# Mutations at a nanobody interface with KhpA

A single tyrosine provides the only aromatic ring in this site on the bacterial RNA-binding protein KhpA. The rest is largely helical, combining aliphatic side chains and glycines with glutamates, lysines, an asparagine and a threonine.

Target sequence: MENLESLLNYIIKELVETKDKVNVTYEVLDSNVTFKVSVAKGEMGKIIGKNGLTANAIRGVMQAAGVKDKLNVNVEFLD

Starting nanobody (VHH): EVQLVESGGGLVKPGGSLRLSCAASGFTLEGGMLFWFRQAPGKEREFVSAIIGGSITVYADSVKGRFTISRDNAKNSLYLQMNSLRAEDTAVYYCVTILKGPDDNDTYWGQGTLVTVSS

In silico complex, binder last:
Amino acid sequence: MENLESLLNYIIKELVETKDKVNVTYEVLDSNVTFKVSVAKGEMGKIIGKNGLTANAIRGVMQAAGVKDKLNVNVEFLD
Amino acid sequence: EVQLVESGGGLVKPGGSLRLSCAASGFTLEGGMLFWFRQAPGKEREFVSAIIGGSITVYADSVKGRFTISRDNAKNSLYLQMNSLRAEDTAVYYCVTILKGPDDNDTYWGQGTLVTVSS
Repeated sequence: MENLESLLNYIIKELVETKDKVNVTYEVLDSNVTFKVSVAKGEMGKIIGKNGLTANAIRGVMQAAGVKDKLNVNVEFLD
Repeated sequence: EVQLVESGGGLVKPGGSLRLSCAASGFTLEGGMLFWFRQAPGKEREFVSAIIGGSITVYADSVKGRFTISRDNAKNSLYLQMNSLRAEDTAVYYCVTILKGPDDNDTYWGQGTLVTVSS
């Protein structure tokens, strides 16, 4: 968990201007982990990207990183 | 002009190898998050591999152990070494980069290079 949380924090902080407003939490249910991401007001577009392409890349990275720990990783971006 | 140009695709038999290249111009890859995606006919684009934070590499399960992502900063290029290719690896492969800008982030996609794995 901590390694996956740290990875997601790193990715999000590299994409936003206001790093101290980045908040990443997670919920675990069996082997499913859902990360919940919030950022400074007005910056979620930097995370989602055009046609959701940036968000899709982030989800792909997190899902792949979670397989080593046998976890199904989901990422929710909170408005 | 910012541009990503993929090359190295082609027809290869199962079990073969290909090396894809992605040349960047108009910006420097060194600072970006670097990705390969692919899209098979009739399917959605899917994540293949990434380099994040200069040295962190991530692979989709379906390619782990067979594909290797790498970067050459001197040539401003990203590579994907594909070994032990299978029919299901047939797709258009896209180079993607995300660069942090002063106001907004810029995401760039290449035109794609076709990889066909067939007897």

All structures and binding outcomes here are predicted, not measured. Numbering is sequential along each chain, without an antibody scheme. Each mutant is built on and compared with the template, the best design so far.

## I52R/Y59F

In CDR2, Ile52 rests against target Tyr10, Ile11 and Val61, while Tyr59 grazes target Ala64. Predicted binding is reduced. No reliable pose emerges; arginine may suit this nonpolar patch poorly, but the two mutations cannot be separated.

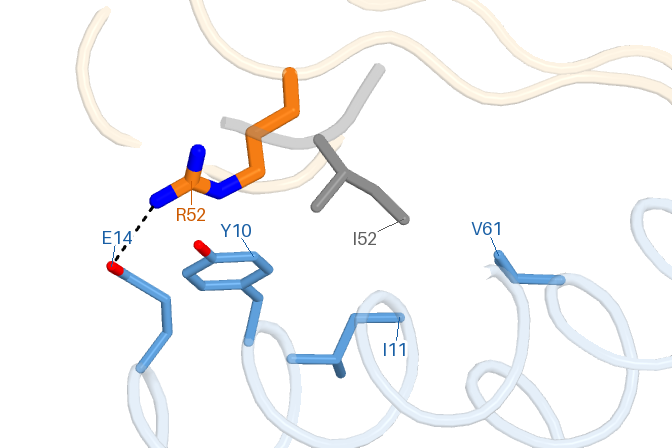
I52R is shown beside target Tyr10, Ile11, Glu14 and Val61, with the old side chain gray, the new orange and the target's blue. In every panel, a dashed line is a polar contact in that particular model; the text follows the consensus of the predictions, so the two can differ.

## I52L/D104F

Leucine replaces Ile52 at that same patch, and phenylalanine replaces CDR3 Asp104, which brushes target Lys46. Predicted affinity rises, and both mutations enter the template. Leu52 contacts target Ile11, and Phe104 lies on target Gly45. Glycine may leave room for a ring against the backbone, although either mutation could be responsible.

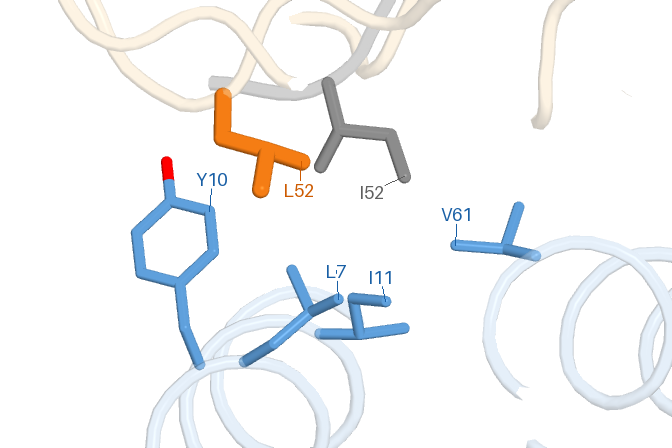
I52L appears with target Leu7, Tyr10, Ile11 and Val61.

## V58L/I98L/F104Y

CDR2 Val58 scarcely reaches target Leu7, while CDR3 Ile98 and Phe104 contact target Thr54 and Gly45, respectively. The calculation strongly disfavors this mutant. Without a dependable pose, the loss cannot be traced to any one mutation.

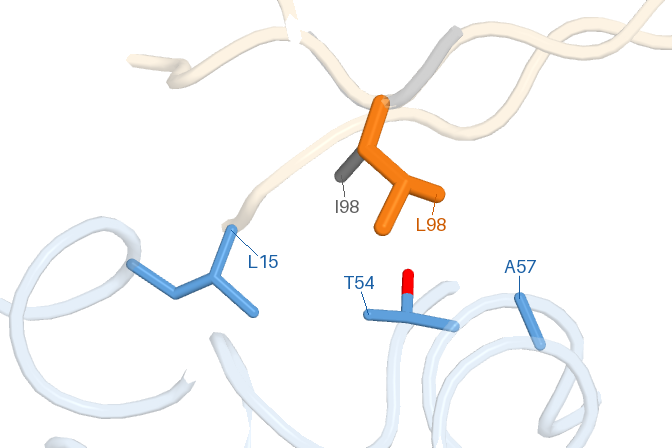
I98L is drawn near target Leu15, Thr54 and Ala57.

## K100R

CDR3 Lys100 forms a salt bridge with target Glu17. Predicted binding is essentially unchanged, and lysine stays. Arginine hydrogen-bonds to the target's Val16 backbone but approaches its like-charged Lys19, while binder Asp106 pairs with target Lys50. Gains and losses may cancel.

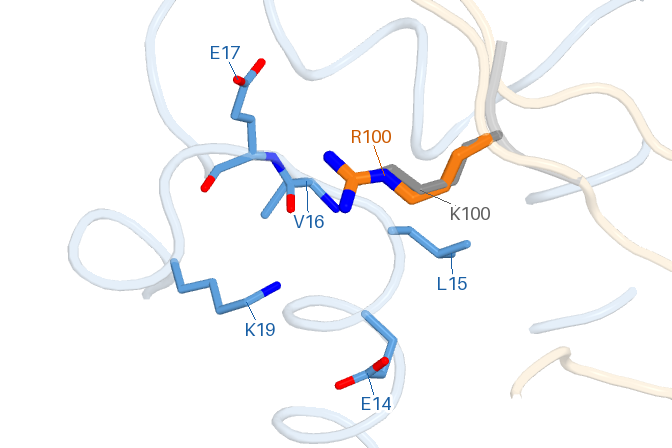
K100R is shown along target Glu14 to Glu17 and Lys19.

## T107N

CDR3 Thr107 touches target Leu53 and hydrogen-bonds to the backbone and side chain of target Thr54. The mutant comes out about level in the prediction and is not retained. Asparagine, also small and polar, preserves the packing and the side-chain bond, which apparently suffices.

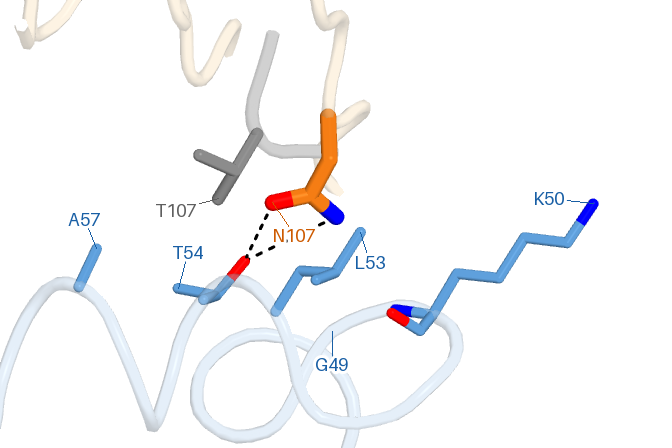
T107N appears among target Lys50, Leu53 and Thr54.

## M33F/G101R/T107N

CDR1 Met33 contacts target Ile11 and Glu14, CDR3 Gly101 skims target Lys46, and Thr107 bonds to target Thr54. This mutant is superior by the score and becomes the template. Phe33 spans target Tyr10, Ile11, Glu14 and Leu15, whereas Arg101 finds no stable partner. Since T107N alone is neutral, the broader ring is a plausible cause, though not isolated here.

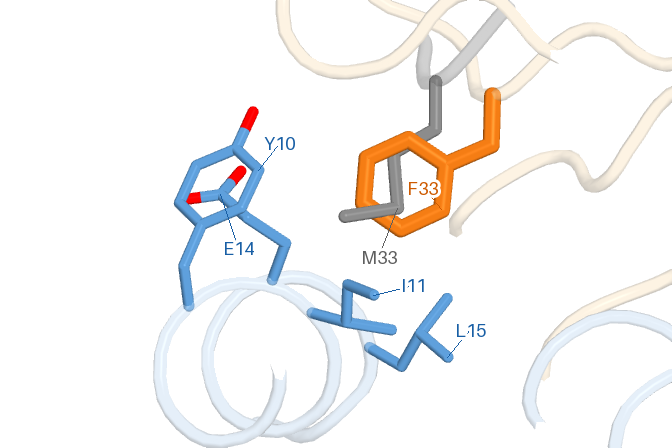
M33F is shown against target Tyr10, Ile11, Glu14 and Leu15.

## L29I/F33M/P102R

CDR1 Leu29 has no lasting target contact, Phe33 covers the target's Tyr10 helix, and CDR3 Pro102 grazes target Glu17 and Lys46. Predicted affinity falls. Met33 retains only target Glu14 and Leu15, while the other two positions change little in their contacts. Lost ring packing may contribute.

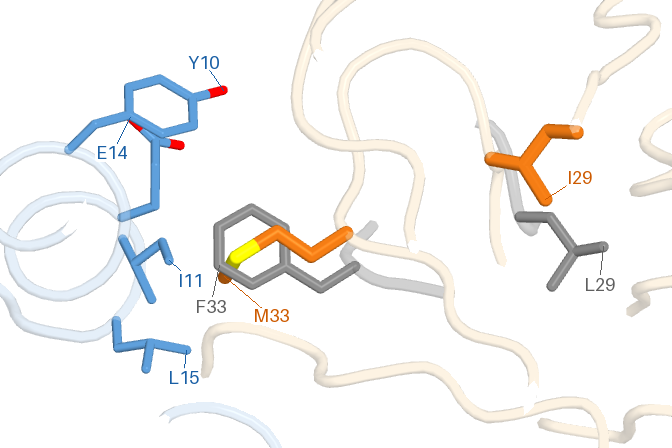
F33M and L29I appear with target Tyr10, Ile11, Glu14 and Leu15.

## K100H

In this template, Lys100 makes a salt bridge and a backbone hydrogen bond with target Glu14, but sits near target Lys19. Predicted binding is improved, and histidine is carried forward. It lies along target Leu15, Val16 and Glu17, hydrogen-bonding to the Leu15 backbone and to Glu17. A compact, mostly neutral ring probably keeps polar contacts while relieving repulsion.

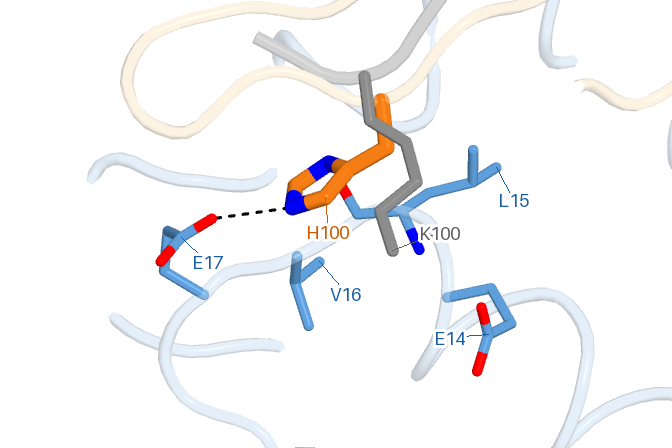
K100H is drawn beside target Glu14 to Glu17.

## I98L

Binder Ile98 leans on target Thr54. Leucine comes out behind in the prediction. That contact survives, but binder Asn105 loses its hydrogen bond to the target's Lys46 backbone, suggesting that altered branching shifts CDR3.

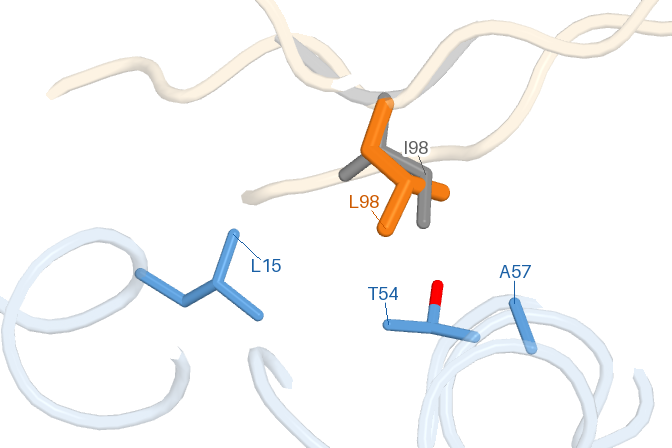
I98L is shown with target Leu15, Thr54 and Ala57.

## V58F/H100Y/P102H

Binder Val58 touches target Val61, His100 engages target Leu15 to Glu17, and the Pro102 backbone bonds to target Lys46. Predicted affinity hardly moves, so the template stands. Phe58 reaches target Leu7, Val61, Ala64 and Ala65, while Tyr100 and His102 make no persistent contact. Added CDR2 packing may offset the CDR3 losses.

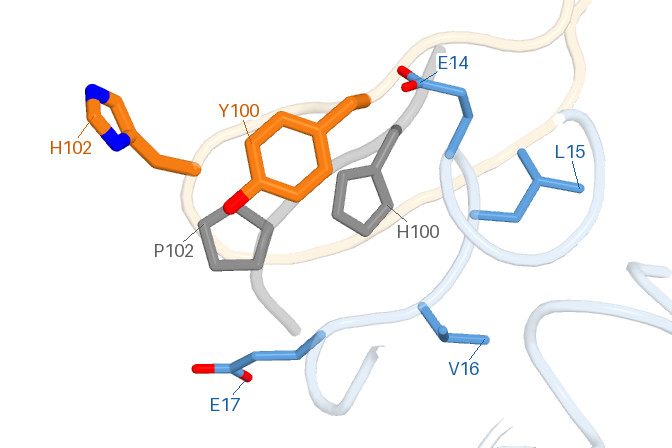
H100Y and P102H appear with target Glu14 to Glu17.

## P102R

Binder Pro102 hydrogen-bonds through its backbone to target Lys46. The calculation shows no clear preference, and proline remains. Arginine keeps the bond, which presumably needs no particular side chain, and touches target Glu17 without evident benefit.

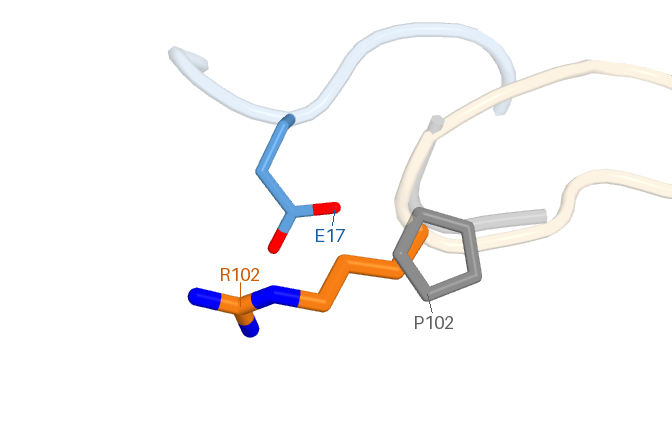
P102R is drawn next to target Glu17.

## I98N

Asparagine replaces binder Ile98, which sits against target Thr54. Predicted binding is sharply reduced. The complex cannot be placed reliably; together with I98L, this suggests that both isoleucine's nonpolar character and its shape matter.

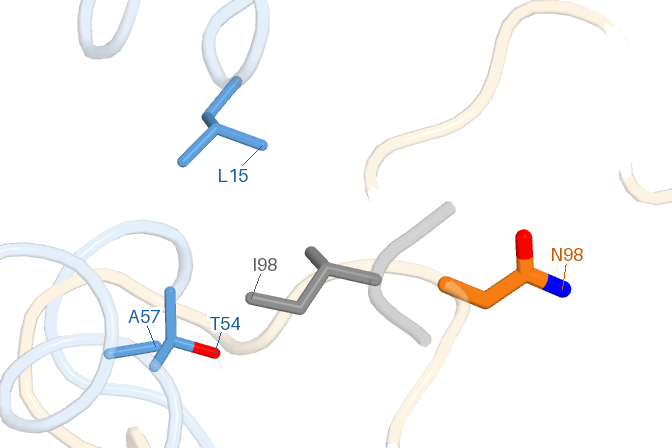
I98N is overlaid on the template's pose, near target Leu15, Thr54 and Ala57.

## F33M

Binder Phe33 covers target Tyr10, Ile11, Glu14 and Leu15. Reversion to methionine is inferior by the score. Of these contacts, only Tyr10 is lost, so this single mutation supports a contribution from ring-to-ring packing.

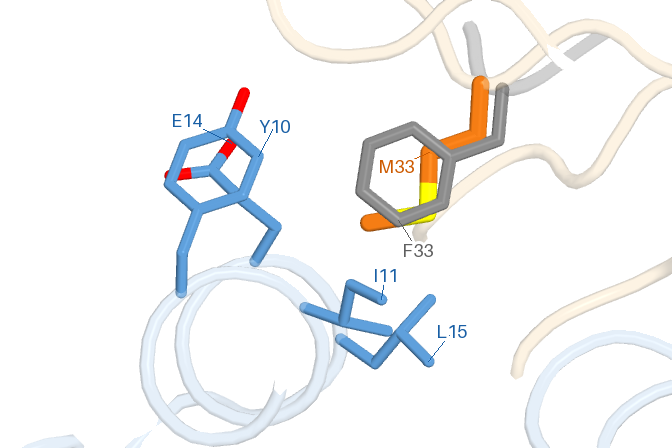
F33M is shown facing target Tyr10, Ile11, Glu14 and Leu15.

## H100F

Binder His100 hydrogen-bonds to the target's Leu15 backbone and Glu17. The mutation is disfavored by the calculation. Phenylalanine rests on target Glu14 and Leu15, and binder Phe33 loses that leucine. The missing hydrogen bonds and the disturbed neighbor may both count.

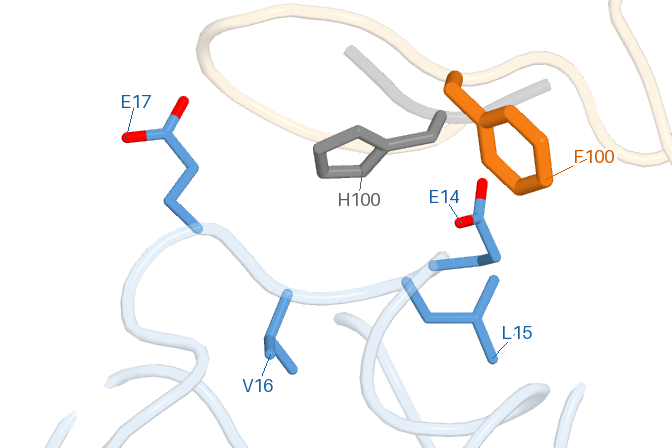
H100F appears alongside target Glu14 to Glu17.

## L52V

Binder Leu52 contacts target Ile11. Predicted affinity falls steeply. No trustworthy pose is available to explain this, but valine may be too short to fill the nonpolar patch.

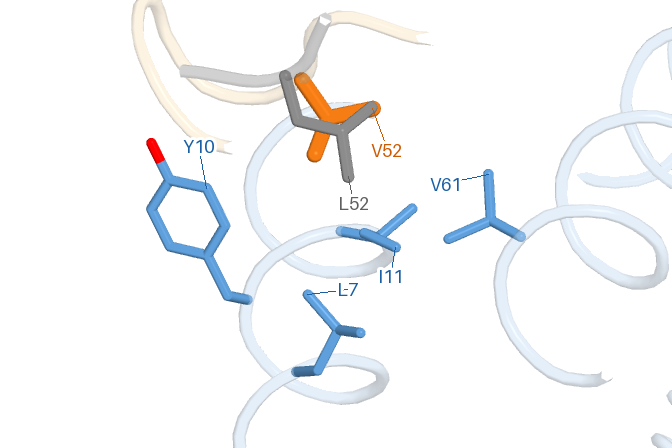
L52V is drawn with target Leu7, Tyr10, Ile11 and Val61.

## G53F

The backbone of CDR2 Gly53 hydrogen-bonds to target Tyr10. The mutant comes out far behind in the prediction. The new ring contacts target Tyr10, Ile11 and Glu14, but binder Phe33 loses target Tyr10 and binder His100 loses target Glu17. Bulk here seems to displace better interactions.

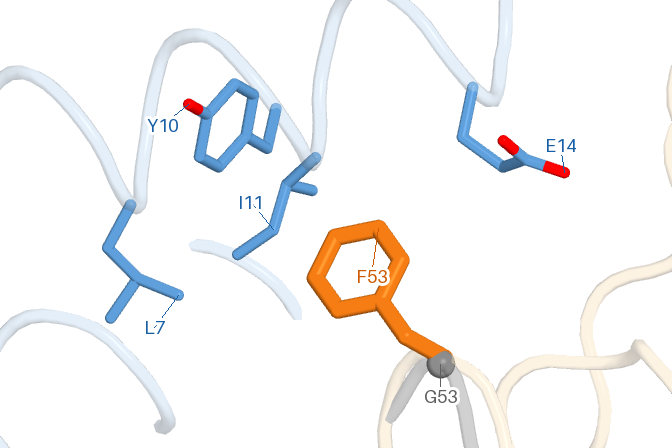
G53F is shown near target Leu7, Tyr10, Ile11 and Glu14.

## D106N

CDR3 Asp106 has no consistent target contact. Predicted binding is greatly improved, and the mutation is kept. Asn106 hydrogen-bonds to the target's Lys46 backbone and to Thr54, against which it also rests. Binder Phe104 gains target Gly45 and Gly49, while His100 trades contacts with target Leu15 and Glu17 for a bond to the Glu14 backbone. The amide can donate hydrogen bonds where aspartate cannot, which likely helps seat the loop.

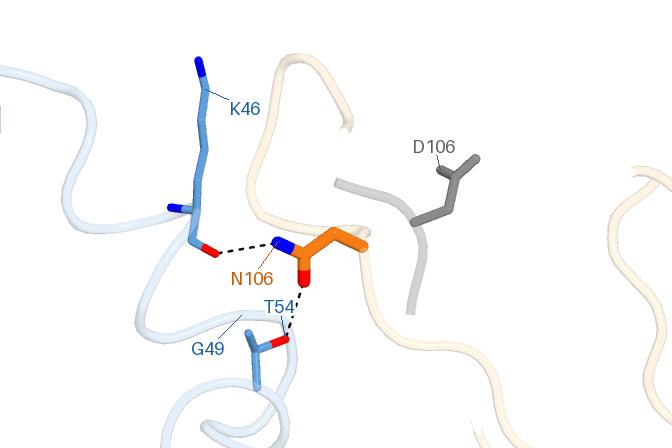
D106N appears with target Lys46, Gly49 and Thr54.

## M33F/I52L/K100H/G101R/D104F/D106N/T107N

The best design overall carries these mutations. It comes out far ahead of the start in the prediction, with a confidently modelled interface.

Final sequence: EVQLVESGGGLVKPGGSLRLSCAASGFTLEGGFLFWFRQAPGKEREFVSAILGGSITVYADSVKGRFTISRDNAKNSLYLQMNSLRAEDTAVYYCVTILHRPDFNNNYWGQGTLVTVSS

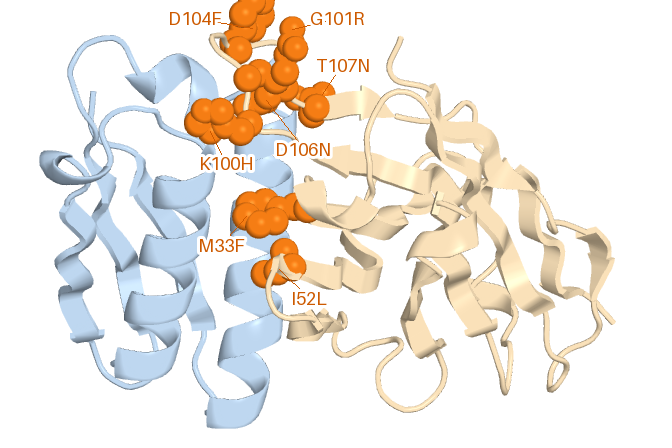
The whole complex shows KhpA in pale blue and the nanobody in pale orange, with mutated side chains as orange spheres.

## What the predictions favor against KhpA

Over target Tyr10, Ile11 and Leu15, the predictions favor an aromatic ring at binder position 33, flanked by leucine at 52 and glycine at 53. Binder Phe35, Phe37, Phe47 and Trp109, never varied, cover the target helix from Leu53 to Ala64.

In CDR3, they favor isoleucine at 98 and neutral hydrogen-bonding side chains nearby: histidine at 100 beside target Glu14 and Val16, and especially asparagine at 106 against target Lys46 and Thr54. Position 107 accepts threonine or asparagine. Binder Phe104 covers target Gly45 and Gly49, although its contribution is never isolated.

The calculations disfavor methionine at 33, valine and possibly arginine at 52, bulk at 53, leucine or asparagine at 98, phenylalanine at 100 and aspartate at 106. Arginine at 100 or 102 brings no predicted gain.